# Designing a minibinder for a MarR family regulator

The target is a MarR family transcriptional regulator from Acidobacteriota, possibly a single domain of it, and the binder is a helical minibinder of 91 residues.

Target sequence: MSAPVEVLSRLLWLRDTAALPDRALADQLGLEPTALAALVRSHPERFHESLVFPLTAEERQKIPDAPVLAFTEAGAALLTGLLPEKEPALLGLLPAFAEARHVLTSQAELSARLAALEQKLEMVISALQGEAEEDAHPEHRIGFVAEDLPKGLKAKQRIAGKG

Starting binder sequence: SSSEEERRRRYLRVAERAFRRAFREVRRGGRPSPELVELLRLAMEILILYAKDPNARMELVALAKEILKNLDNVERLERLARAFMEVARKA

A model of the two together, with the target as the first chain:
């Protein structure tokens, strides 16, 4: 698993922002979570609650294996900047947060993306159905997608033989 | 809306059946066909966008990336696919 994908898999949406659990940041930095907490405590003028925050009891109840501290992108970058030779950690951290922002784009943009993807999927389904039914009438395609697509793919492979 | 929910449930079924087919193809010592991989990719992307919970959406994106990297390992693929579907059903 690449570092950006590993970081992304561990990101949480908290307080209307993407946030990284202390354990995940510690793993990326090669530190123990207690060392991160110590660094945060030793720089109180830099680590305001908008950058790093403890989870509330309510938040912890909603999150399996909840962290003690969560870091925003800015908080994670600031902590990384306090440590020598941390450029490699940024290669995992920054792209993961960028992907999180992309995933959380505006509703209108998400709706347009969804419509385009649905259209592409229907084309792929039609192509797979058409291959299996080259000698059949087009009207038999209507039920292809509903509940038996994997079974339809099995039938198509049996029919296709070569491909 | 109920129409949106019907489409989401349809895509959940599409993904589930496509995964079951992929498990069989990988067990036979291969990789899924390019057409099945494209179907899986599109179904997962659609389900990611249907997810209303940002945490679920981020988790699904990470799982989808790992699934596409593990199309030659049935044990990892099965584990990752089950995780994906569990999150997608709740999203």
């Amino acid at each position: 698993m690449s570092a950006p994908v590993e970081v992304l898999s561990r990101l949480l949406w908290l307080r209307d922002t993407a946030a990284l659990p202390d354990r995940a940041l510690a793993d990326q930095l090669g530190l123990e979570p207690t060392a991160l907490a110590a660094l945060v405590r030793s720089h109180p003028e830099r680590f305001h609650e908008s950058l790093v925050f403890p989870l509330t009891a309510e938040e912890r109840q909603k999150i399996p294996d909840a962290p003690v501290l969560a870091f925003t992108e800015a908080g994670a970058a600031l902590l990384t900047g306090l440590l020598p030779e941390k450029e490699p950690a940024l290669l995992g951290l920054l792209p993961a947060f960028a992907e999180a922002r992309h995933v959380l784009t505006s509703q209108a943009e998400l709706s347009a993306r969804l419509a385009a993807l649905e259209q592409k999927l229907e084309m792929v389904i039609s192509a797979l159905q058409g291959e299996a039914e080259e000698d059949a009438h087009p009207e038999h395609r209507i039920g292809f997608v509903a509940e038996d697509l994997p079974k339809g793919l099995k039938a198509k492979q049996r029919i296709a033989g070569k491909g | 809306s109920s129409s949106e929910e019907e489409r989401r449930r349809r895509y959940l079924r599409v993904a589930e059946r496509a995964f079951r087919r992929a498990f069989r193809e990988v067990r036979r010592g291969g990789r899924p066909s390019p057409e099945l991989v494209e179907l899986l990719r599109l179904a997962m992307e659609i389900l990611i966008l249907y997810a209303k919970d940002p945490n679920a959406r981020m988790e699904l994106v990470a799982l989808a990336k790992e699934i596409l990297k593990n199309l030659d390992n049935v044990e990892r693929l099965e584990r990752l696919a089950r995780a994906f579907m569990e999150v997608a059903r709740k999203a």

The site has two neighboring parts. One is a helical stretch of the target from Leu110 to Glu131, where leucines and other nonpolar residues lie among charged ones; the binder's first and second helices face it. The other joins the target's N-terminal residues, Met1 to Trp13, with Glu99 to Thr105, and meets the binder's third helix.

Every structure and effect here comes from comparing computer predictions of the interface, and none is measured. Each candidate is built on the baseline, the best design so far, and judged against it.

## Candidate 1

Problem: Is V14I, in the binder's first helix, a swap I'd regret ordering?

Solution: Not really; predicted binding is about unchanged. The binder's Val14 has no steady contact with the target, and isoleucine, one carbon larger, only grazes target Ile125. Meanwhile, binder Arg17 loses its contact with target Glu147. The extra carbon seems to add too little buried surface to matter, and the starting design remains the baseline.

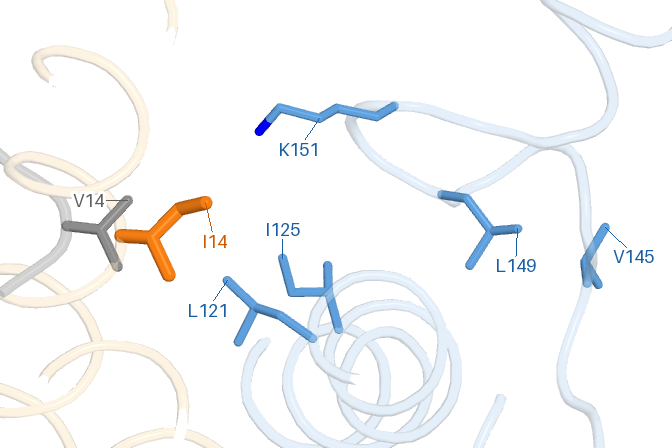
The V14I swap near target Leu121 and Ile125, with the old side chain in gray, the new one in orange and target residues in blue. These views use one predicted model apiece and draw its polar contacts as dashes; the text follows the consensus of the predictions, so the two can differ.

## Candidate 2

Problem: If the binder carried Y11F in its first helix, would its binding get stronger?

Solution: No, it is predicted to weaken, so Tyr11 stays. This tyrosine rests against target Glu118 and Leu121, whereas the phenylalanine version cannot be placed with confidence. Only a hydroxyl is removed, which suggests that a polar tip suits this partly acidic spot, although the baseline shows no hydrogen bond from it.

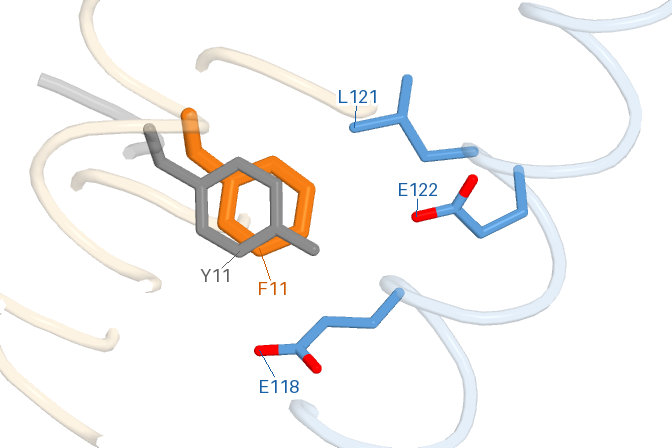
The Y11F swap beside target Glu118, Leu121 and Glu122.

## Candidate 3

Problem: Do R21L, E35Y and R57W, one in each of the binder's first three helices, strengthen or weaken the complex?

Solution: They weaken it in the prediction and are dropped. Binder Arg21 has no steady partner, Glu35 lies against target Leu128 near the like-charged Glu131, and Arg57 both touches target Val103 and hydrogen-bonds to its backbone. The candidate has no reliable pose. Losing that hydrogen bond is a plausible cause, but the swaps cannot be judged separately.

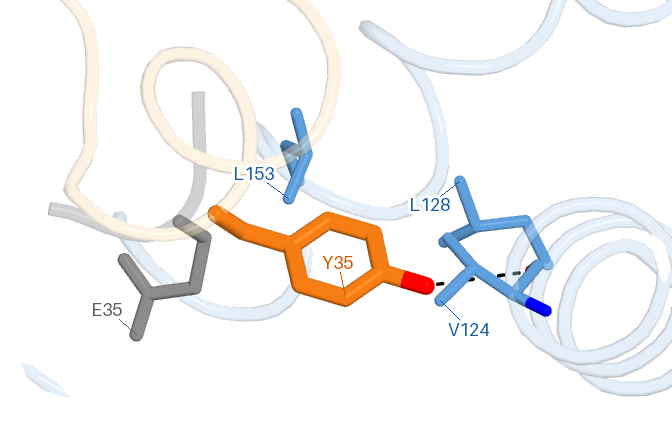
The E35Y swap with target Val124, Leu128 and Leu153.

## Candidate 4

Problem: Does binding get worse or better with L39I, in the binder's second helix?

Solution: Most likely neither, by the prediction, and the baseline stands. Binder Leu39 packs against target Leu121, Ile125 and Leu128. Isoleucine, which branches closer to the backbone, keeps Leu121 but otherwise meets Val124, Leu149 and Leu153. Binder Tyr11 and Arg21 gain hydrogen bonds to target Glu122 and the Lys151 backbone, respectively, while binder Glu38 and Leu42 lose target Val124. The gains and losses appear to cancel.

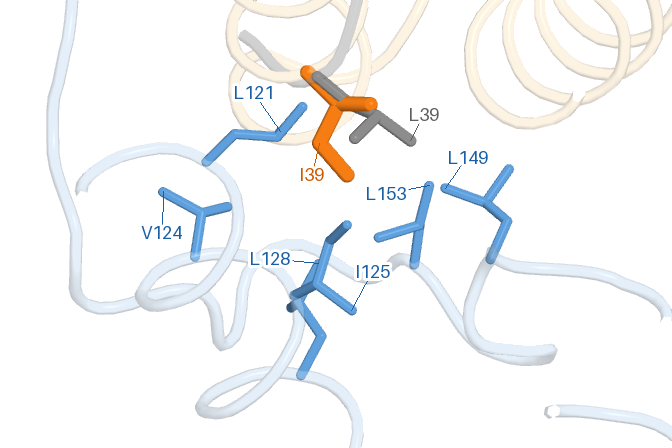
The L39I swap among target Leu121, Val124, Ile125, Leu128, Leu149 and Leu153.

## Candidate 5

Problem: Would R57G, in the binder's third helix, help or hurt the interaction?

Solution: It is expected to hurt, so Arg57 is retained. Glycine has no side chain to pack against target Val103 or hydrogen-bond to its backbone, and it tends to destabilize helices. The modelled binding arrangement becomes uncertain. This single swap supports a real role for the arginine, though it cannot separate lost contacts from a looser helix.

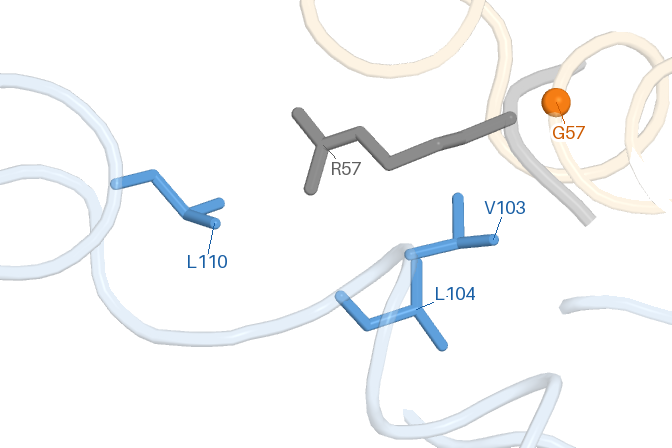
The R57G swap near target Val103, Leu104 and Leu110.

## Candidate 6

Problem: Would R17M, E45F and K69S, in the binder's first, second and third helices, be a gain or a loss for binding?

Solution: A predicted loss, and none is kept. In the baseline, binder Arg17 touches target Glu147, Glu45 leans on target Leu117, and Lys69 hydrogen-bonds to target Ser2. All three charges disappear, and no dependable pose emerges. Phenylalanine might seem a natural partner for Leu117, but its own effect is hidden among the others.

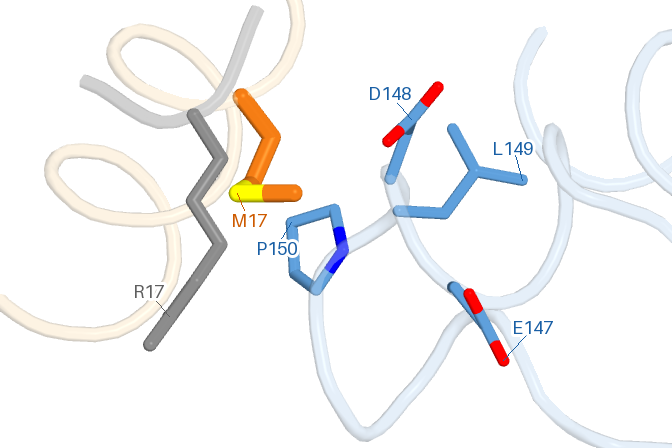
The R17M swap near target Glu147, Asp148, Leu149 and Pro150.

## Candidate 7

Problem: Would I regret ordering K65F, a swap in the binder's third helix?

Solution: No, it improves predicted binding and becomes the baseline. Binder Lys65 and its replacement touch the same target residues: Val5, Leu8 and Glu99. An aromatic ring probably covers the nonpolar valine and leucine better than a flexible, charged chain does. Elsewhere, binder Val14 gains target Ile125, while binder Arg17, Glu38 and Leu49 lose packing against target Glu147, Val124 and Leu117, respectively.

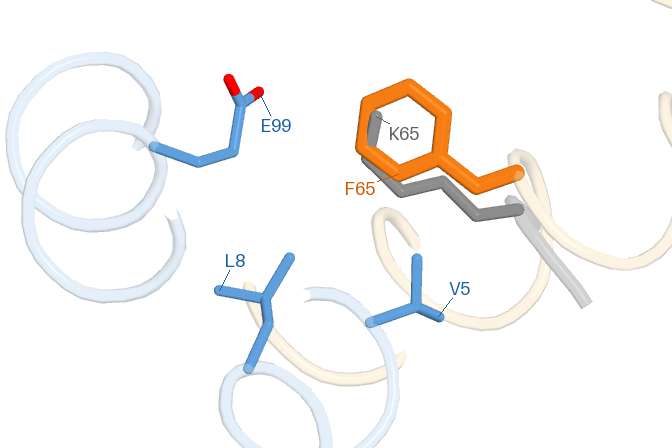
The K65F swap against target Val5, Leu8 and Glu99.

## Candidate 8

Problem: With E35L and L39E in its second helix and V61R in its third, would the binder hold the target more strongly?

Solution: Yes, it is predicted to, and all three swaps enter the baseline. Binder Glu35 only brushes target Val124 and Leu128, whereas leucine packs against both and Ala127. Arg61 keeps the valine's contacts with target Leu8, Glu99 and Val103 and adds a salt bridge to Glu99. Glu39 keeps target Leu121 and Leu128 and trades Val124 for Ile125, an odd setting for a charge.

Binder Leu49 also gains target Leu110, and Met58 gains target Leu8. The new leucine and salt bridge are plausible contributors, but no swap is tested alone.

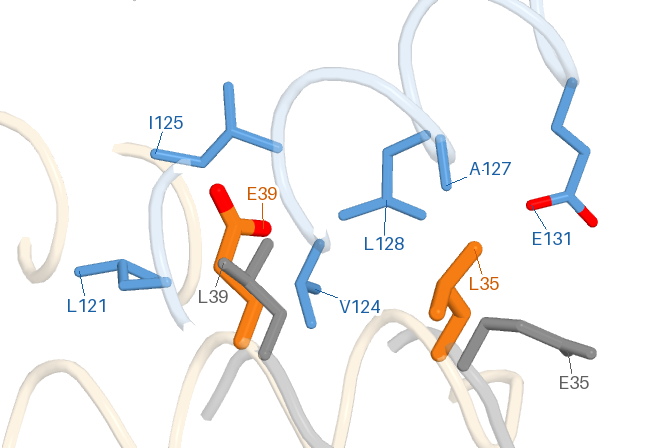
The L39E and E35L swaps along target Leu121, Val124, Ile125, Ala127 and Leu128.

## Candidate 9

Problem: Do L42F, in the binder's second helix, and F65S and E66R, in its third, strengthen or weaken the complex?

Solution: They greatly weaken the modelled complex and are discarded. Binder Leu42 nestles against target Lys120, Leu121 and Val124, Phe65 covers target Val5 and Leu8, and Glu66 touches target Met1 and Val5. No trustworthy pose remains. Serine removes the ring that helped in candidate 7, and phenylalanine may crowd position 42, so both parts of the site could suffer.

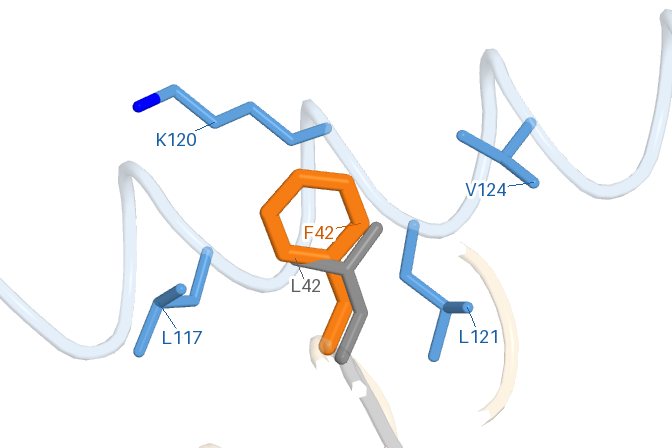
The L42F swap beside target Leu117, Lys120, Leu121 and Val124.

## Candidate 10

Problem: Is binding worse or better with R7K in the binder's first helix and L35K and E45I in its second?

Solution: Much worse, according to the prediction, so the baseline holds. Binder Arg7 just reaches target Glu118, Leu35 covers target Val124, Ala127 and Leu128, and Glu45 contacts target Leu117. The candidate's placement is unresolved. Lysine may suit the nonpolar patch at position 35 poorly, but earlier baselines tolerate a charged glutamate there, so charge alone is an incomplete explanation.

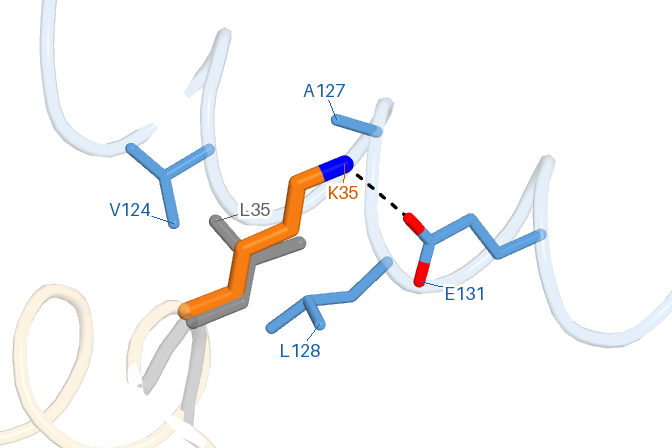
The L35K swap near target Val124, Ala127, Leu128 and Glu131.

## Candidate 11

Problem: Would E45R and I48W, in the binder's second helix, and N55K, in its third, help or hurt?

Solution: They are predicted to hurt badly and are left behind. Binder Glu45 touches target Leu117, Ile48 meets target Val103, and Asn55 lies against target Leu12 while hydrogen-bonding to the Trp13 backbone. With the swaps, the binder finds no convincing position. Tryptophan may be too bulky, and lysine too long to reproduce the hydrogen bond. Every candidate replacing Glu45 has fared worse, though always with other swaps present.

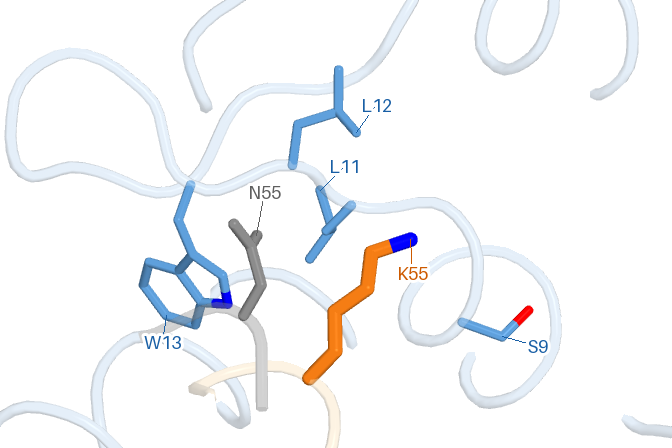
The N55K swap near target Ser9, Leu11, Leu12 and Trp13.

## Candidate 12

Problem: Would L35E and L42Q, in the binder's second helix, plus F65R, in its third, be a gain or a loss?

Solution: A large computed loss, leaving the baseline as it is. Binder Leu35 and Leu42 cover the target helix from Lys120 to Leu128, and Phe65 sits on target Val5 and Leu8. All three become polar or charged, and the pose is no longer well defined. The likely cost is lost hydrophobic packing across the site, though each swap's share is unknown.

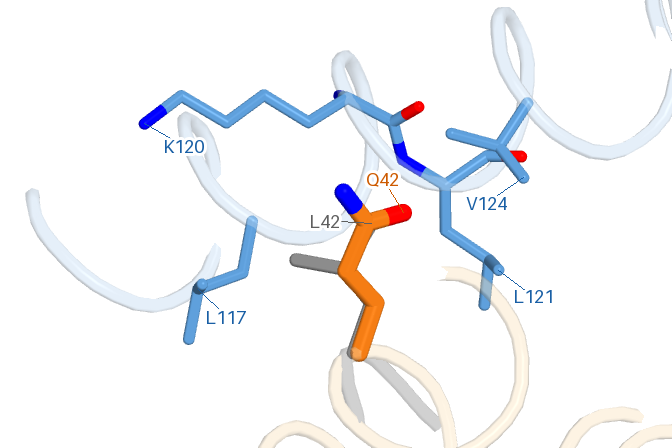
The L42Q swap, with the candidate laid onto the baseline's pose, near target Leu117, Lys120, Leu121 and Val124.

## Candidate 13

Problem: Are M58I, E59K and K69E, all in the binder's third helix, swaps I'd regret ordering?

Solution: No, predicted binding improves, and they join the baseline. Binder Ile58 keeps the methionine's contacts with target Leu8, Leu11, Ala100 and Leu104 but gives up Leu12 and Trp13. Position 59 has no steady target contact before or after. Lys69 skims target Ser2, and Glu69 only skims Met1, Ser2 and Val5. These contacts do not explain the gain; a less flexible side chain at 58 or the rearranged charges might contribute.

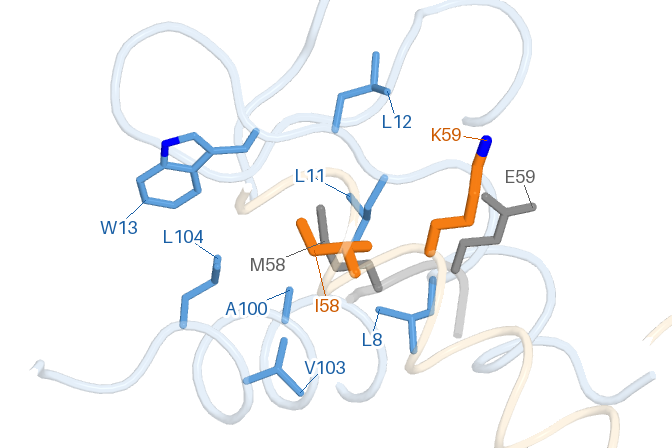
The M58I and E59K swaps, shown with target Leu8, Leu11, Leu12, Trp13, Ala100 and Leu104.

## Candidate 14

Problem: If the binder carried Y50D in its second helix, would binding get stronger?

Solution: No, it is expected to stay about the same, and Tyr50 remains. The tyrosine packs against target Leu114 and hydrogen-bonds to target Glu118. Aspartate keeps the Leu114 contact but loses the bond, while binder Val14 gains target Leu121. That hydrogen bond therefore seems dispensable here, or its loss is offset.

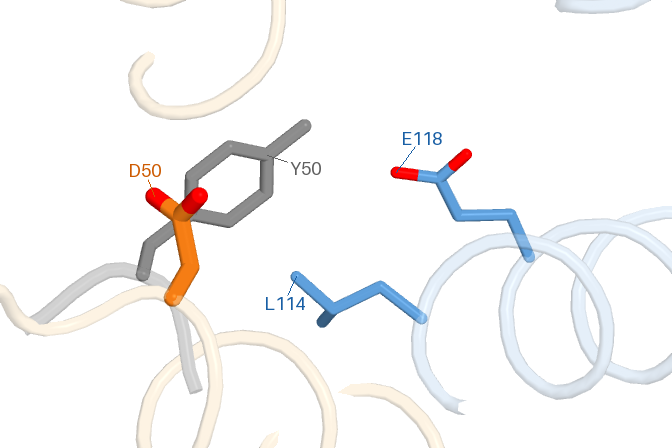
The Y50D swap beside target Leu114 and Glu118.

## Candidate 15

Problem: Do E38Q, A43W and L49D, all in the binder's second helix, strengthen or weaken the complex?

Solution: They sharply weaken it in the prediction and are not adopted. Binder Gln38 and Trp43 pack against target Val124 and Leu121, respectively, which the old residues only graze. Asp49 keeps the leucine's contacts with target Leu110 and Leu114 and forms a salt bridge with Arg113.

However, the pose shifts. Although binder Glu66 gains target Val5, the first helix loses Arg10's salt bridge to target Glu122, Tyr11's contact with Leu121 and Val14's with Ile125. The bulky tryptophan may push that helix away, and burying aspartate among leucines may also be costly.

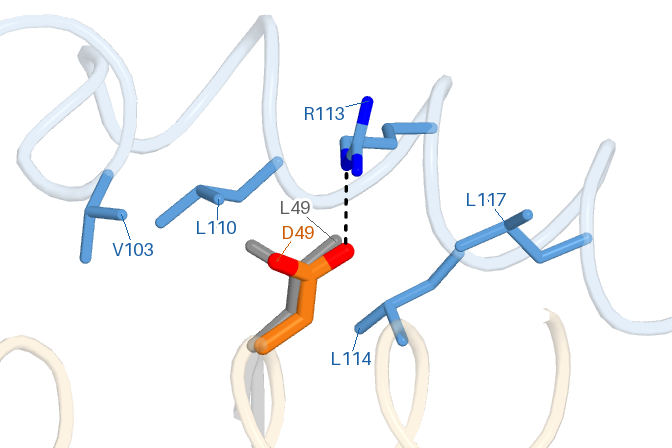
The L49D swap among target Leu110, Arg113, Leu114 and Leu117.

## What this target wants from a binder

The best design is candidate 13, which carries E35L, L39E, M58I, E59K, V61R, K65F and K69E. Its predicted binding is far better than the starting design's, and its interface is modelled with confidence.

Final binder sequence: SSSEEERRRRYLRVAERAFRRAFREVRRGGRPSPLLVEELRLAMEILILYAKDPNARIKLRALAFEILENLDNVERLERLARAFMEVARKA

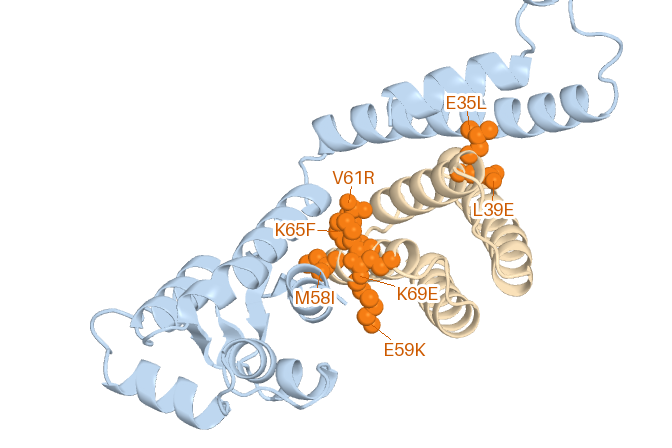
The whole final complex, with the target in pale blue, the binder in pale orange and side chains that differ from the start as orange spheres.

The predictions favor nonpolar cover over both parts of the site. Binder Leu35, Leu42, Ile46 and Leu49 line the target helix from Leu110 to Leu128. Binder Pro54, Ile58, Ala62 and Phe65 cover the patch around target Val5, Leu8, Trp13 and Leu104, with the aromatic ring at 65 the only gain traced to a single swap.

They also favor well-placed polar groups. Binder Tyr11 and Arg57 each fare better than the single replacements tried. In the final model, binder Arg7, Arg10 and Arg61 pair with target Glu118, Glu122 and Glu99, respectively, and binder Asn55 bonds to the target's Trp13 backbone. Positions 14, 39 and 50 appear more tolerant.

On the weaker evidence of combined swaps, the predictions argue against replacing Glu45, putting polar residues at 35, 42, 49 or 65, and adding bulky rings at 42, 43 or 48. A new local contact is a poor trade if it comes with losses across the rest of the interface.